The target is a bacterial transcriptional regulator.

Target sequence: MNGPTPRNTAAPASREDWHPADIVAALRKAGWSLRRLSVHNNQYPNSFAKALARPWPKAERLIAEAIGIPPEEIWPTRHAKRLERIARRDQRAAEGRASRPRRRSANPSPTA

Starting nanobody, numbered sequentially like the target: QVQLVESGGGLVQAGGSLRLSCAASGYNVIIDPAGWFRQAPGKEREGVAAMSPGGSLTLYADSVKGRFTISRDKGKNTVYLQMDSLKPEDTATYYCAAEIYYRSSSVSFHWGQGTQVTVSS

Co-folded model of the target and the binder:
């Protein structure tokens, strides 16, 4: 029961993620700094700078919103990898999850 | 507390079409990324389609490519699966899954409860 897996790659060709300097510049042109954006979102001032170096979906989304373009245009490689992971989430070795078809995100309520 | 709610399932003749919807219940939520999955009785759940938040990155299972289209309404936090040229083999419970941003809290992964699609020959 290897059902077919999603094998189509992302519709646009894979591109490199933007250089951090280009992200900072785009953010500044939109009237933000990473420090101000971090504080605006109830984070320590240096928090969102970490998203430039390492994947952090929440910060990526907020930075992209501030710039005004989709996050997968800024980080196409990061987002392609995430898309592939969600597509494969239920392909782990068969597990007794038939009654609860959800990934752990909160304490689950049982379903029938 | 946020939940994903699927709708649009039903009974349809082979060759027909259905459009499934998945909406996040809750205020000011953002779906990123989202996927559709299906499970027929006695089979493992399989991925059907997945989509990035801006809609420019999509993936499809080989068995549905060209017949199914994932899309979203950016302004409504709703993700759709348009299913055309349906076959009896497409009969399954269809689930949406997504990572959801709720206000300024951290992202959570969620499954919907499922909607039944039955394709008769």
């Amino acid at each position: 029961m290897n059902g077919p897996t999603p094998r189509n790659t992302a519709a646009p060709a894979s591109r490199e993620d933007w250089h951090p300097a280009d992200i900072v510049a785009a953010l500044r042109k939109a009237g933000w700094s990473l420090r101000r954006l971090s504080v605006h979102n109830n984070q320590y001032p240096n928090s969102f700078a970490k998203a430039l170096a390492r994947p952090w979906p929440k910060a990526e989304r907020l930075i992209a919103e501030a710039i005004g373009i989709p996050p997968e245009e800024i980080w196409p490689t990061r987002h392609a990898k995430r898309l592939e992971r969600i597509a494969r989430r239920d392909q782990r070795a068969a597990e007794g999850r038939a009654s609860r078809p959800r990934r752990r995100s909160a304490n689950p309520s049982p379903t029938a | 507390q946020v939940q994903l709610v699927e709708s649009g399932g039903g009974l349809v003749q082979a060759g027909g079409s259905l459009r499934l919807s998945c909406a996040a219940s809750g205020y000011n939520v953002i779906i990123d990324p989202a996927g559709w999955f299906r499970q027929a009785p006695g089979k493992e759940r399989e991925g059907v389609a997945a989509m990035s938040p801006g809609g420019s990155l999509t993936l499809y299972a080989d068995s549905v490519k060209g017949r199914f289209t994932i899309s979203r309404d950016k302004g409504k936090n709703t993700v759709y699966l348009q299913m055309d040229s349906l076959k009896p083999e497409d009969t399954a419970t269809y689930y949406c899954a997504a990572e959801i941003y709720y206000r300024s809290s951290s992202v959570s992964f969620h499954w919907g409860q499922g909607t039944q699609v039955t394709v008769s020959s």

Every structure and outcome here comes from computation, not from an assay.

The first mutant is Tyr101Asp, in the nanobody's CDR3. The starting design cannot be placed reliably on the target, so Tyr101 has no contacts we can assign. Here is what the mutation does in the prediction: it lowers affinity. The mutant is not reliably placed either, which leaves no structural explanation, and the start remains the running best.

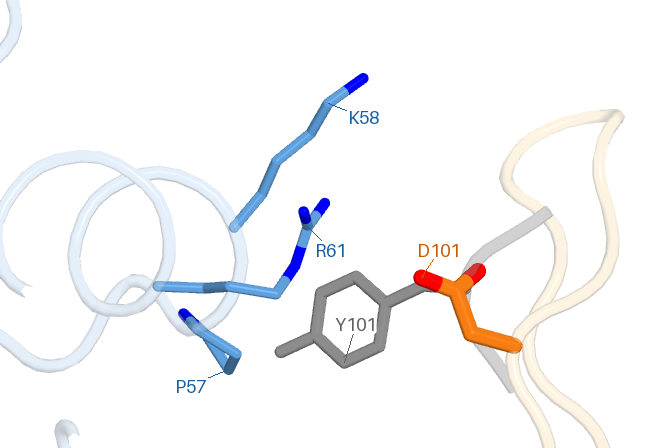
Tyr101Asp near target Pro57, Lys58 and Arg61, with the old side chain gray, the new one orange and target residues blue. Here and below, any dashes link polar atoms that lie close in one sampled model; the discussion ignores those that don't recur across predictions.

Next door, Tyr102Thr replaces another aromatic with no assignable partner. It is expected to improve binding. The nanobody now settles into a defined position, with the Thr102 backbone hydrogen bonding to target Lys58. Since the bond uses the main chain, the smaller side chain probably helps by letting the loop approach. This becomes the running best.

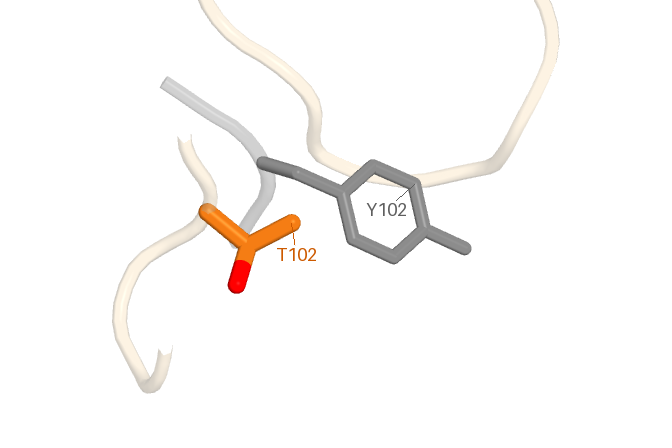
Tyr102Thr, with no target residue close enough to be drawn.

The next mutant combines Pro33Arg, Pro53Ser, Val107His and Phe109Gln. Pro33 in CDR1 rests on target Arg82 and Ile86, and Pro53 in CDR2 on target Pro71 and His79. In CDR3, Val107 grazes the target's Pro57 while Phe109 lies against its Ile86 and Arg89. The computed binding call is greatly weakened relative to the running best. No dependable arrangement survives. Making four nonpolar contacts polar plausibly spoils the packing, though I cannot single one out.

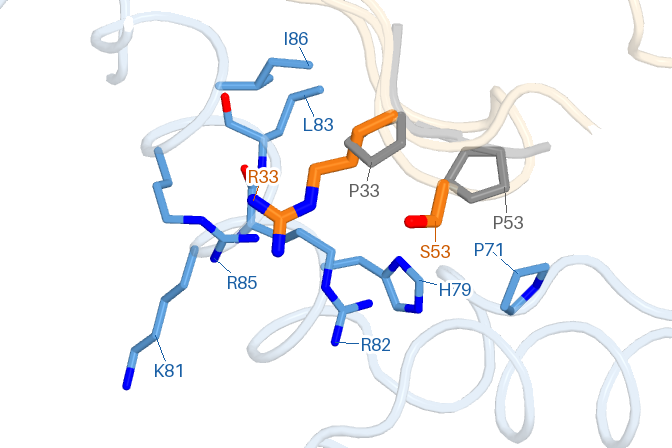
Pro33Arg and Pro53Ser, laid onto the earlier pose, near target Pro71, His79, Arg82 and Ile86.

Asp32Tyr changes a CDR1 residue that sits against target Arg61 and forms a salt bridge with it. Versus the running best, this mutant is predicted to be the weaker binder. Its placement becomes uncertain, probably because a bulky, neutral ring cannot replace the charge pairing.

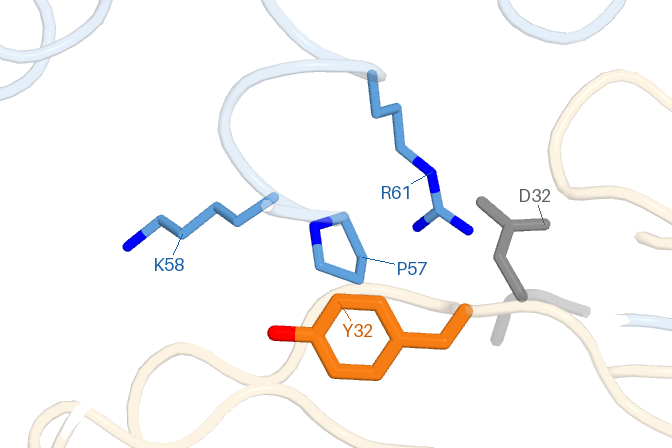
Asp32Tyr beside target Pro57, Lys58 and Arg61.

Asp32Trp, Leu57Trp and Thr102Tyr come together. Asp32 pairs with target Arg61, Leu57 in CDR2 covers target Glu72, His79 and Ala80, and the Thr102 backbone bonds to target Lys58. For this mutant, the modelled interface binds far worse. The docking is again unresolved. An aromatic at 32 and tyrosine at 102 have each fared poorly already, so this says little about Trp57 itself.

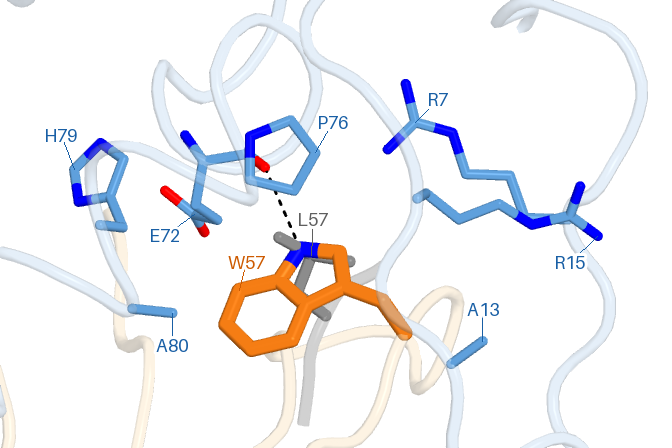
Leu57Trp near target Glu72, Pro76, His79 and Ala80.

Asn28Gly and Pro33Val in CDR1 are then combined with Glu99Asp and Ser104Tyr in CDR3. Asn28 has no consistent partner, Pro33 lies on target Arg82 and Ile86, Glu99 forms a salt bridge with target Arg85, and Ser104 brushes target Lys58. Together they raise the predicted affinity, and all four are carried forward.

The nanobody shifts. Val33 adds target Leu83 to the proline's contacts, while Gly28, Asp99 and Tyr104 hold nothing steadily. Binder Asp32 gains a salt bridge to target Arg82, and binder Tyr101 a hydrogen bond to target Arg61, as Phe37, Pro53 and Trp111 on the binder lose some packing. Valine's fit against the helix is an attractive explanation, but it is not tested alone.

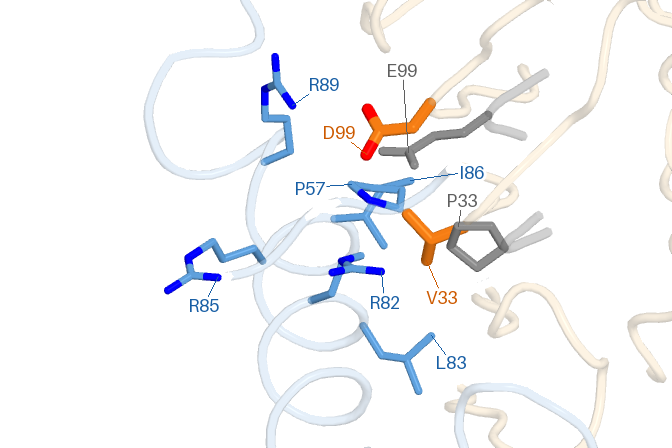
Pro33Val and Glu99Asp near target Arg82, Leu83, Arg85 and Ile86.

Ser108Glu alters a CDR3 residue with no lasting target contact. It is expected to leave binding about as it is. The glutamate finds no partner either, which probably explains the indifference, although binder Val107 now leans on target Pro57. The running best stays.

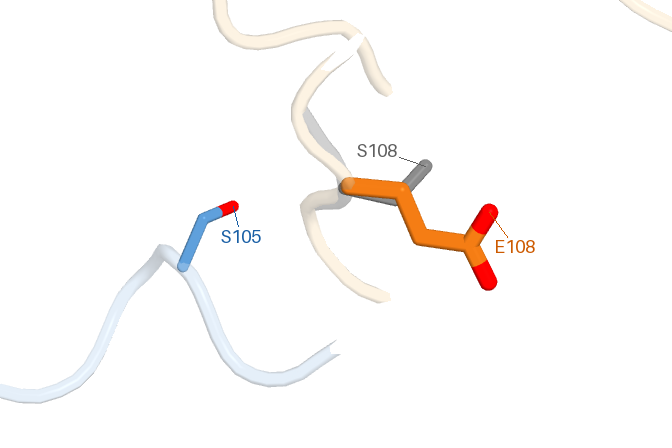
Ser108Glu near target Ser105, with the old binder laid onto the new pose.

The following mutant carries Val33Tyr, Gly35Phe, Ala50Leu and Arg103Gln. Val33 sits on target Arg82, Leu83 and Ile86, Gly35 just reaches that Ile86, Ala50 meets target Leu83, and the Arg103 backbone bonds to target Lys58. The predicted call is sharply weakened binding. The complex loses definition. Three small residues facing one helix all grow, so crowding is my guess, with no way to divide the blame.

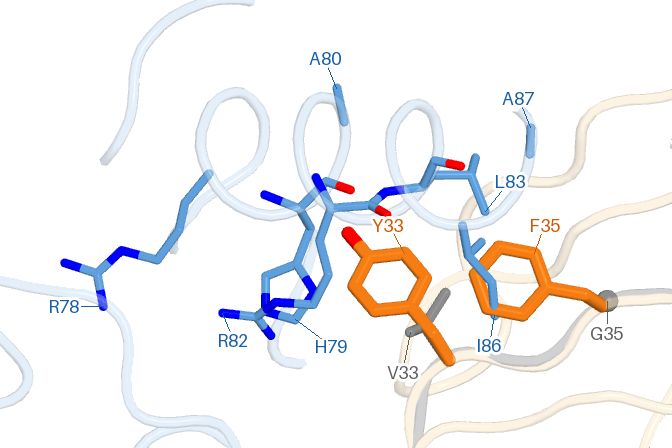
Val33Tyr and Gly35Phe, laid onto the earlier pose, facing target Arg82, Leu83 and Ile86.

Ser56Leu and Tyr101Ile are tried with Ser108Glu. Ser56 in CDR2 touches target Glu72 and hydrogen bonds to it through both side chain and backbone. Tyr101 lies on target Lys58 and bonds to target Arg61, and Ser108 is free. Against the running best, this is predicted to be the stronger binder, and it takes over with all three mutations.

Leu56 keeps the backbone bond and packs against target Pro70 as well as Glu72. Ile101 contacts target Pro57 and Lys58, and Glu108 remains unengaged. Binder Asp32 pairs with target Arg61 again, binder Phe37 reaches target Arg89, and binder Ser105 replaces Arg103 in bonding to target Lys58. Ser108Glu made little difference alone, so I suspect the aliphatic residues, each covering a target proline.

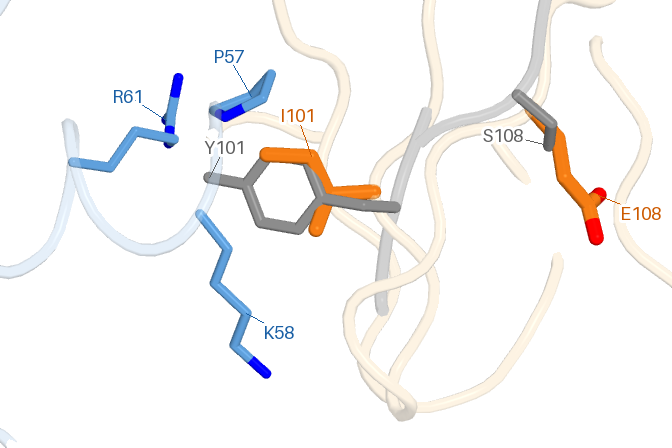
Tyr101Ile and Ser108Glu with target Pro57, Lys58 and Arg61, the old binder laid onto the new pose.

Val33Trp, by itself, changes the residue nestled against target Arg82, Leu83 and Ile86. The resulting interface is computed to bind much worse. No reliable placement remains. A site that accommodates proline and valine is probably too shallow for an indole, which also fits the earlier mutants carrying arginine and tyrosine here.

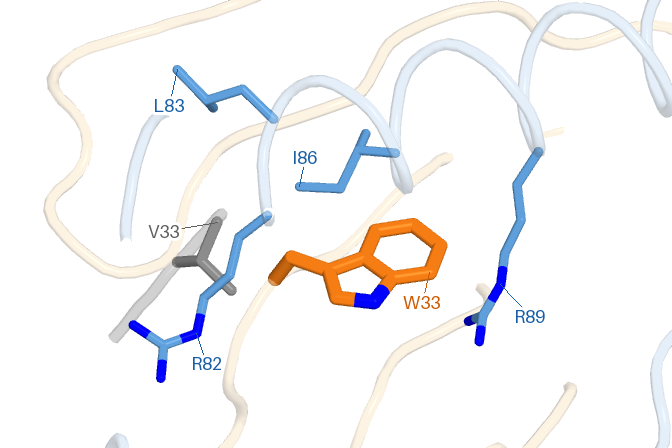
Val33Trp against target Arg82, Leu83, Ile86 and Arg89.

Next come Ala34Trp, Leu56Trp and Asp99Tyr. Ala34 and Asp99 only skim target Ile86, while Leu56 lies on target Pro70 and Glu72 and bonds to the latter through its backbone. In the model, these mutations lower affinity steeply. The nanobody has no clear seat. Three large rings may obstruct the approach or disturb the nanobody's own packing, but their effects cannot be separated.

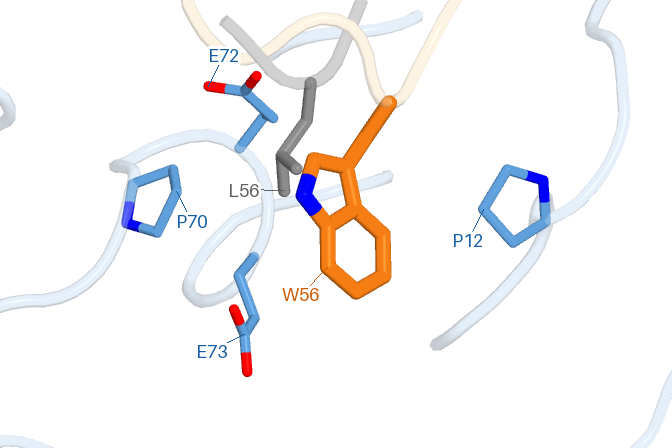
Leu56Trp near target Pro70, Glu72 and Glu73.

Ile31His changes a CDR1 residue in marginal contact with target Arg61. It is expected to weaken binding greatly. The placement becomes unreliable, which so light a contact does not explain. Perhaps the isoleucine supports the loop's shape.

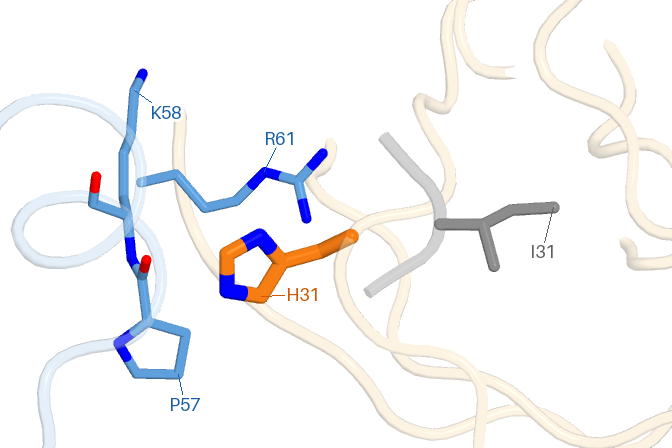
Ile31His, laid onto the earlier pose, near target Pro57, Lys58 and Arg61.

Met51Phe, Leu57Tyr and Thr102Trp form the next mutant. Met51 grazes target Leu83, Leu57 covers target Glu72, His79 and Ala80, and Thr102 now only brushes target Lys58. The computed call is much weaker binding than the running best. There are no trustworthy contacts to read. The result fits a dislike of rings at 102, though either CDR2 mutation could contribute.

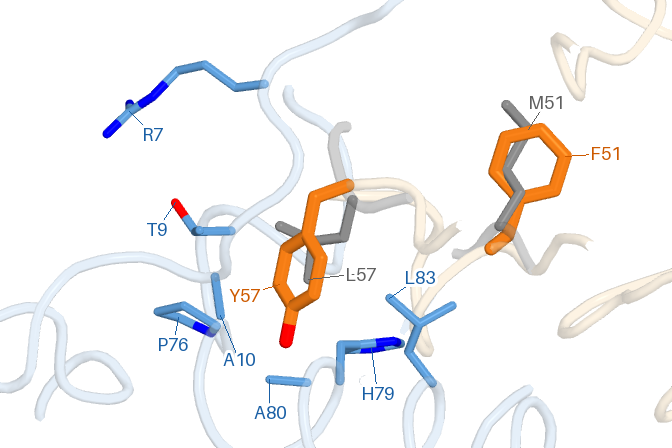
Leu57Tyr and Met51Phe, laid onto the earlier pose, near target Pro76, His79, Ala80 and Leu83.

Leu59Val shortens a CDR2 side chain that touches target Leu83, Glu84 and Ala112. Versus the running best, it is predicted to be about an equally good binder. Val59 keeps only the Leu83 contact and the nanobody shifts, losing the links from its Asp32, Ala50 and Ser105 to target Arg82, Leu83 and Lys58, respectively. Those interactions appear dispensable in this arrangement. The running best keeps its leucine.

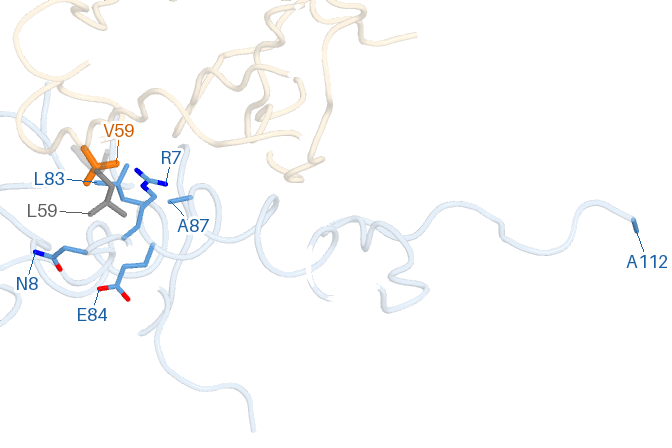
Leu59Val beside target Leu83, Glu84, Ala87 and Ala112.

Ser106Asp puts a charge on a CDR3 position with no stable partner. For this mutant, the predicted interface binds better. Asp106 packs against target Lys58 and hydrogen bonds to its backbone. The backbones of binder Thr102 and Arg103 bond to that lysine again, and binder Pro53 regains target Pro71. In exchange, binder Ser105 loses its bond, and Phe37 and Ile101 shed some packing. A short carboxylate is a good acceptor for a backbone amide and probably anchors the loop. This is the new running best.

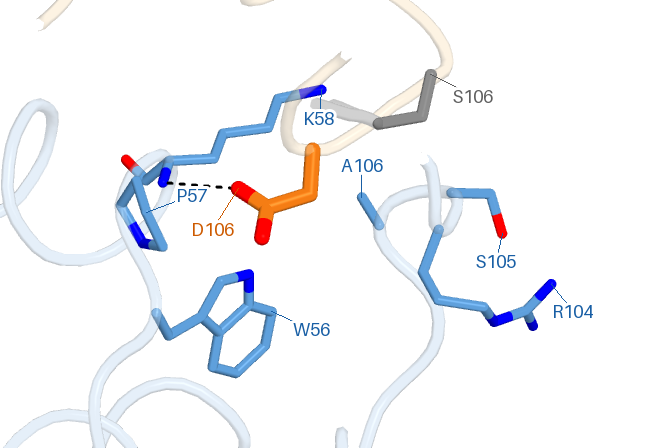
Ser106Asp by target Trp56, Pro57 and Lys58, with the old binder laid onto the new pose.

Ser52Asn enlarges a CDR2 residue that touches and hydrogen bonds to target Glu72. Its modelled effect is to lower affinity. Asn52 reaches target His79 and Leu83 and bonds to the His79 backbone, but the Glu72 hydrogen bond is gone. Binder Leu56 and Ile101 gain packing, while Ala50 and Pro53 lose some and Thr102 releases target Lys58. The new contacts apparently fail to repay the serine's bond and the close fit around it.

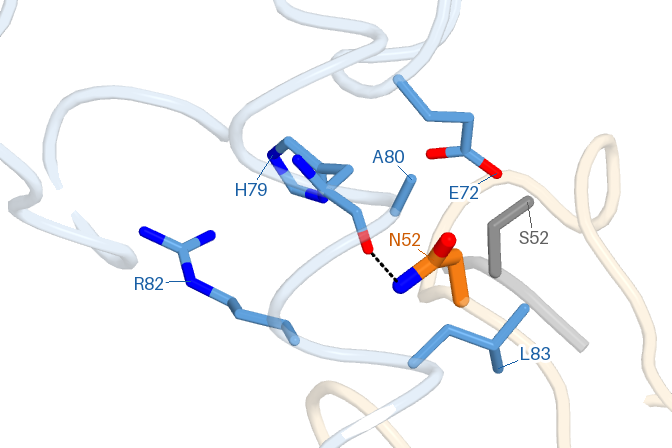
Ser52Asn among target Glu72, His79 and Leu83.

Leu56Phe revisits the residue lying on target Pro70 and Glu72. It is expected to weaken binding. Phe56 keeps its packing and backbone bond with target Glu72 but misses Pro70, and binder Thr102 loses its bond to target Lys58. Leucine's branched shape seems to cover the proline better than a flat ring, consistent with the earlier tryptophan mutant.

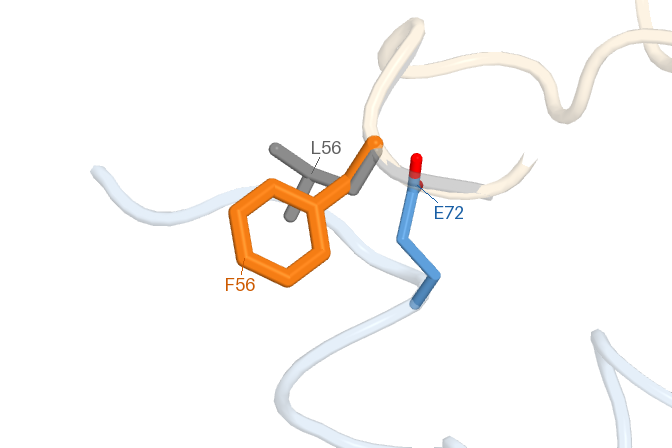
Leu56Phe beside target Glu72, with the old binder laid onto the new pose.

Gly54Val, Arg103Lys and Phe109Leu are tested together. The backbones of Gly54 and Arg103 bond to target Glu72 and Lys58, respectively, and Phe109 spans target Ile86 and Arg89. The predicted call is weakened binding. Val54 keeps its bond and adds packing on target Pro70 and Glu72, but Lys103 scarcely reaches target Lys58 and Leu109 retains only target Arg89. Binder Gly47 gains a backbone bond to target Asp90, while binder Leu57 leaves target Glu72. The CDR3 losses may outweigh the gains, though no mutation is isolated.

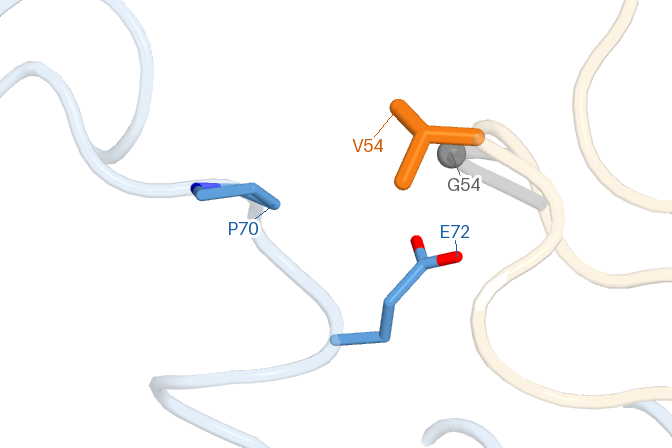
Gly54Val near target Pro70 and Glu72, with the old binder laid onto the new pose.

Ala50Trp, Pro53Arg, Ile101Glu and Val107Asp alter four packing residues. On the target, Ala50 meets Leu83, Pro53 meets Pro71 and His79, Ile101 meets Lys58, and Val107 meets Pro57. Versus the running best, this mutant is predicted to be far weaker. It has no dependable placement. Added bulk and charges at nonpolar contacts are both plausible causes.

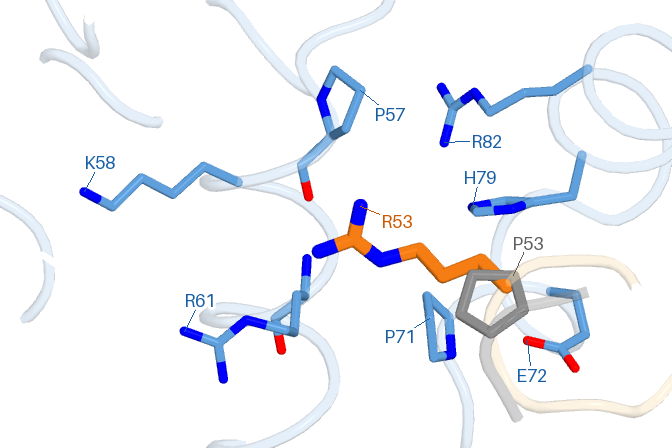
Pro53Arg, laid onto the earlier pose, near target Pro71, Glu72, His79 and Arg82.

The best design overall is therefore the Ser106Asp mutant, which also carries Asn28Gly, Pro33Val, Ser56Leu, Glu99Asp, Tyr101Ile, Tyr102Thr, Ser104Tyr and Ser108Glu. It is predicted to bind far better than the start, with moderate confidence in its interface.

Final sequence: QVQLVESGGGLVQAGGSLRLSCAASGYGVIIDVAGWFRQAPGKEREGVAAMSPGGLLTLYADSVKGRFTISRDKGKNTVYLQMDSLKPEDTATYYCAADIITRYSDVEFHWGQGTQVTVSS

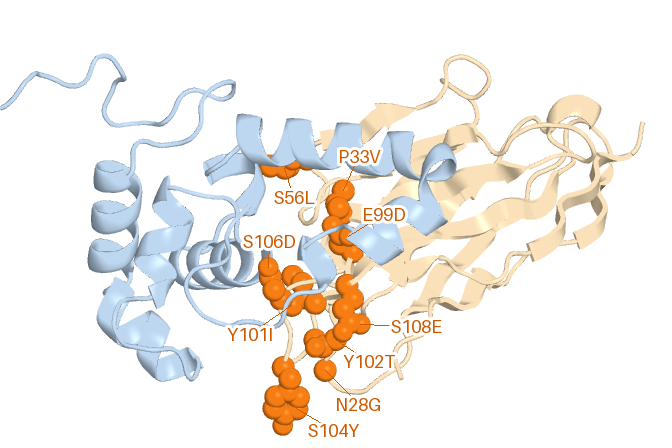
The final complex, with the target pale blue, the binder pale orange and side chains that differ from the start as orange spheres.

The predictions favor a binder that holds three neighboring patches. At target Pro57 and Lys58, they favor threonine at binder position 102 and aspartate at 106, each supported by a single mutation. These join the Arg103 backbone in hydrogen bonding, with Ile101 and Val107 supplying packing. Around target Glu72, they favor serine at binder 52, backbone bonds from 54 through 56, and a leucine at 56 that covers target Pro70.

Along the target helix from His79 to Asp90, the preference is for compact nonpolar residues: the binder's Val33, Ala50, Pro53 and Leu57, with leucine or valine at 59. Binder Phe109 and framework residues Phe37, Arg45 and Trp111 cover the far end. In CDR1, Ile30 rests on target Arg61, and Ile31 and Asp32 are worth keeping, although neither makes a firm contact in the final model.

The main thing to avoid is an aromatic at binder 32, 33, 56 or 102. Mutants that make the packing positions polar or charged also fare poorly in the predictions, mostly in combination. Even near target Lys58, an acid is favored at binder 106 but not at 101, so its placement appears to matter more than its charge alone.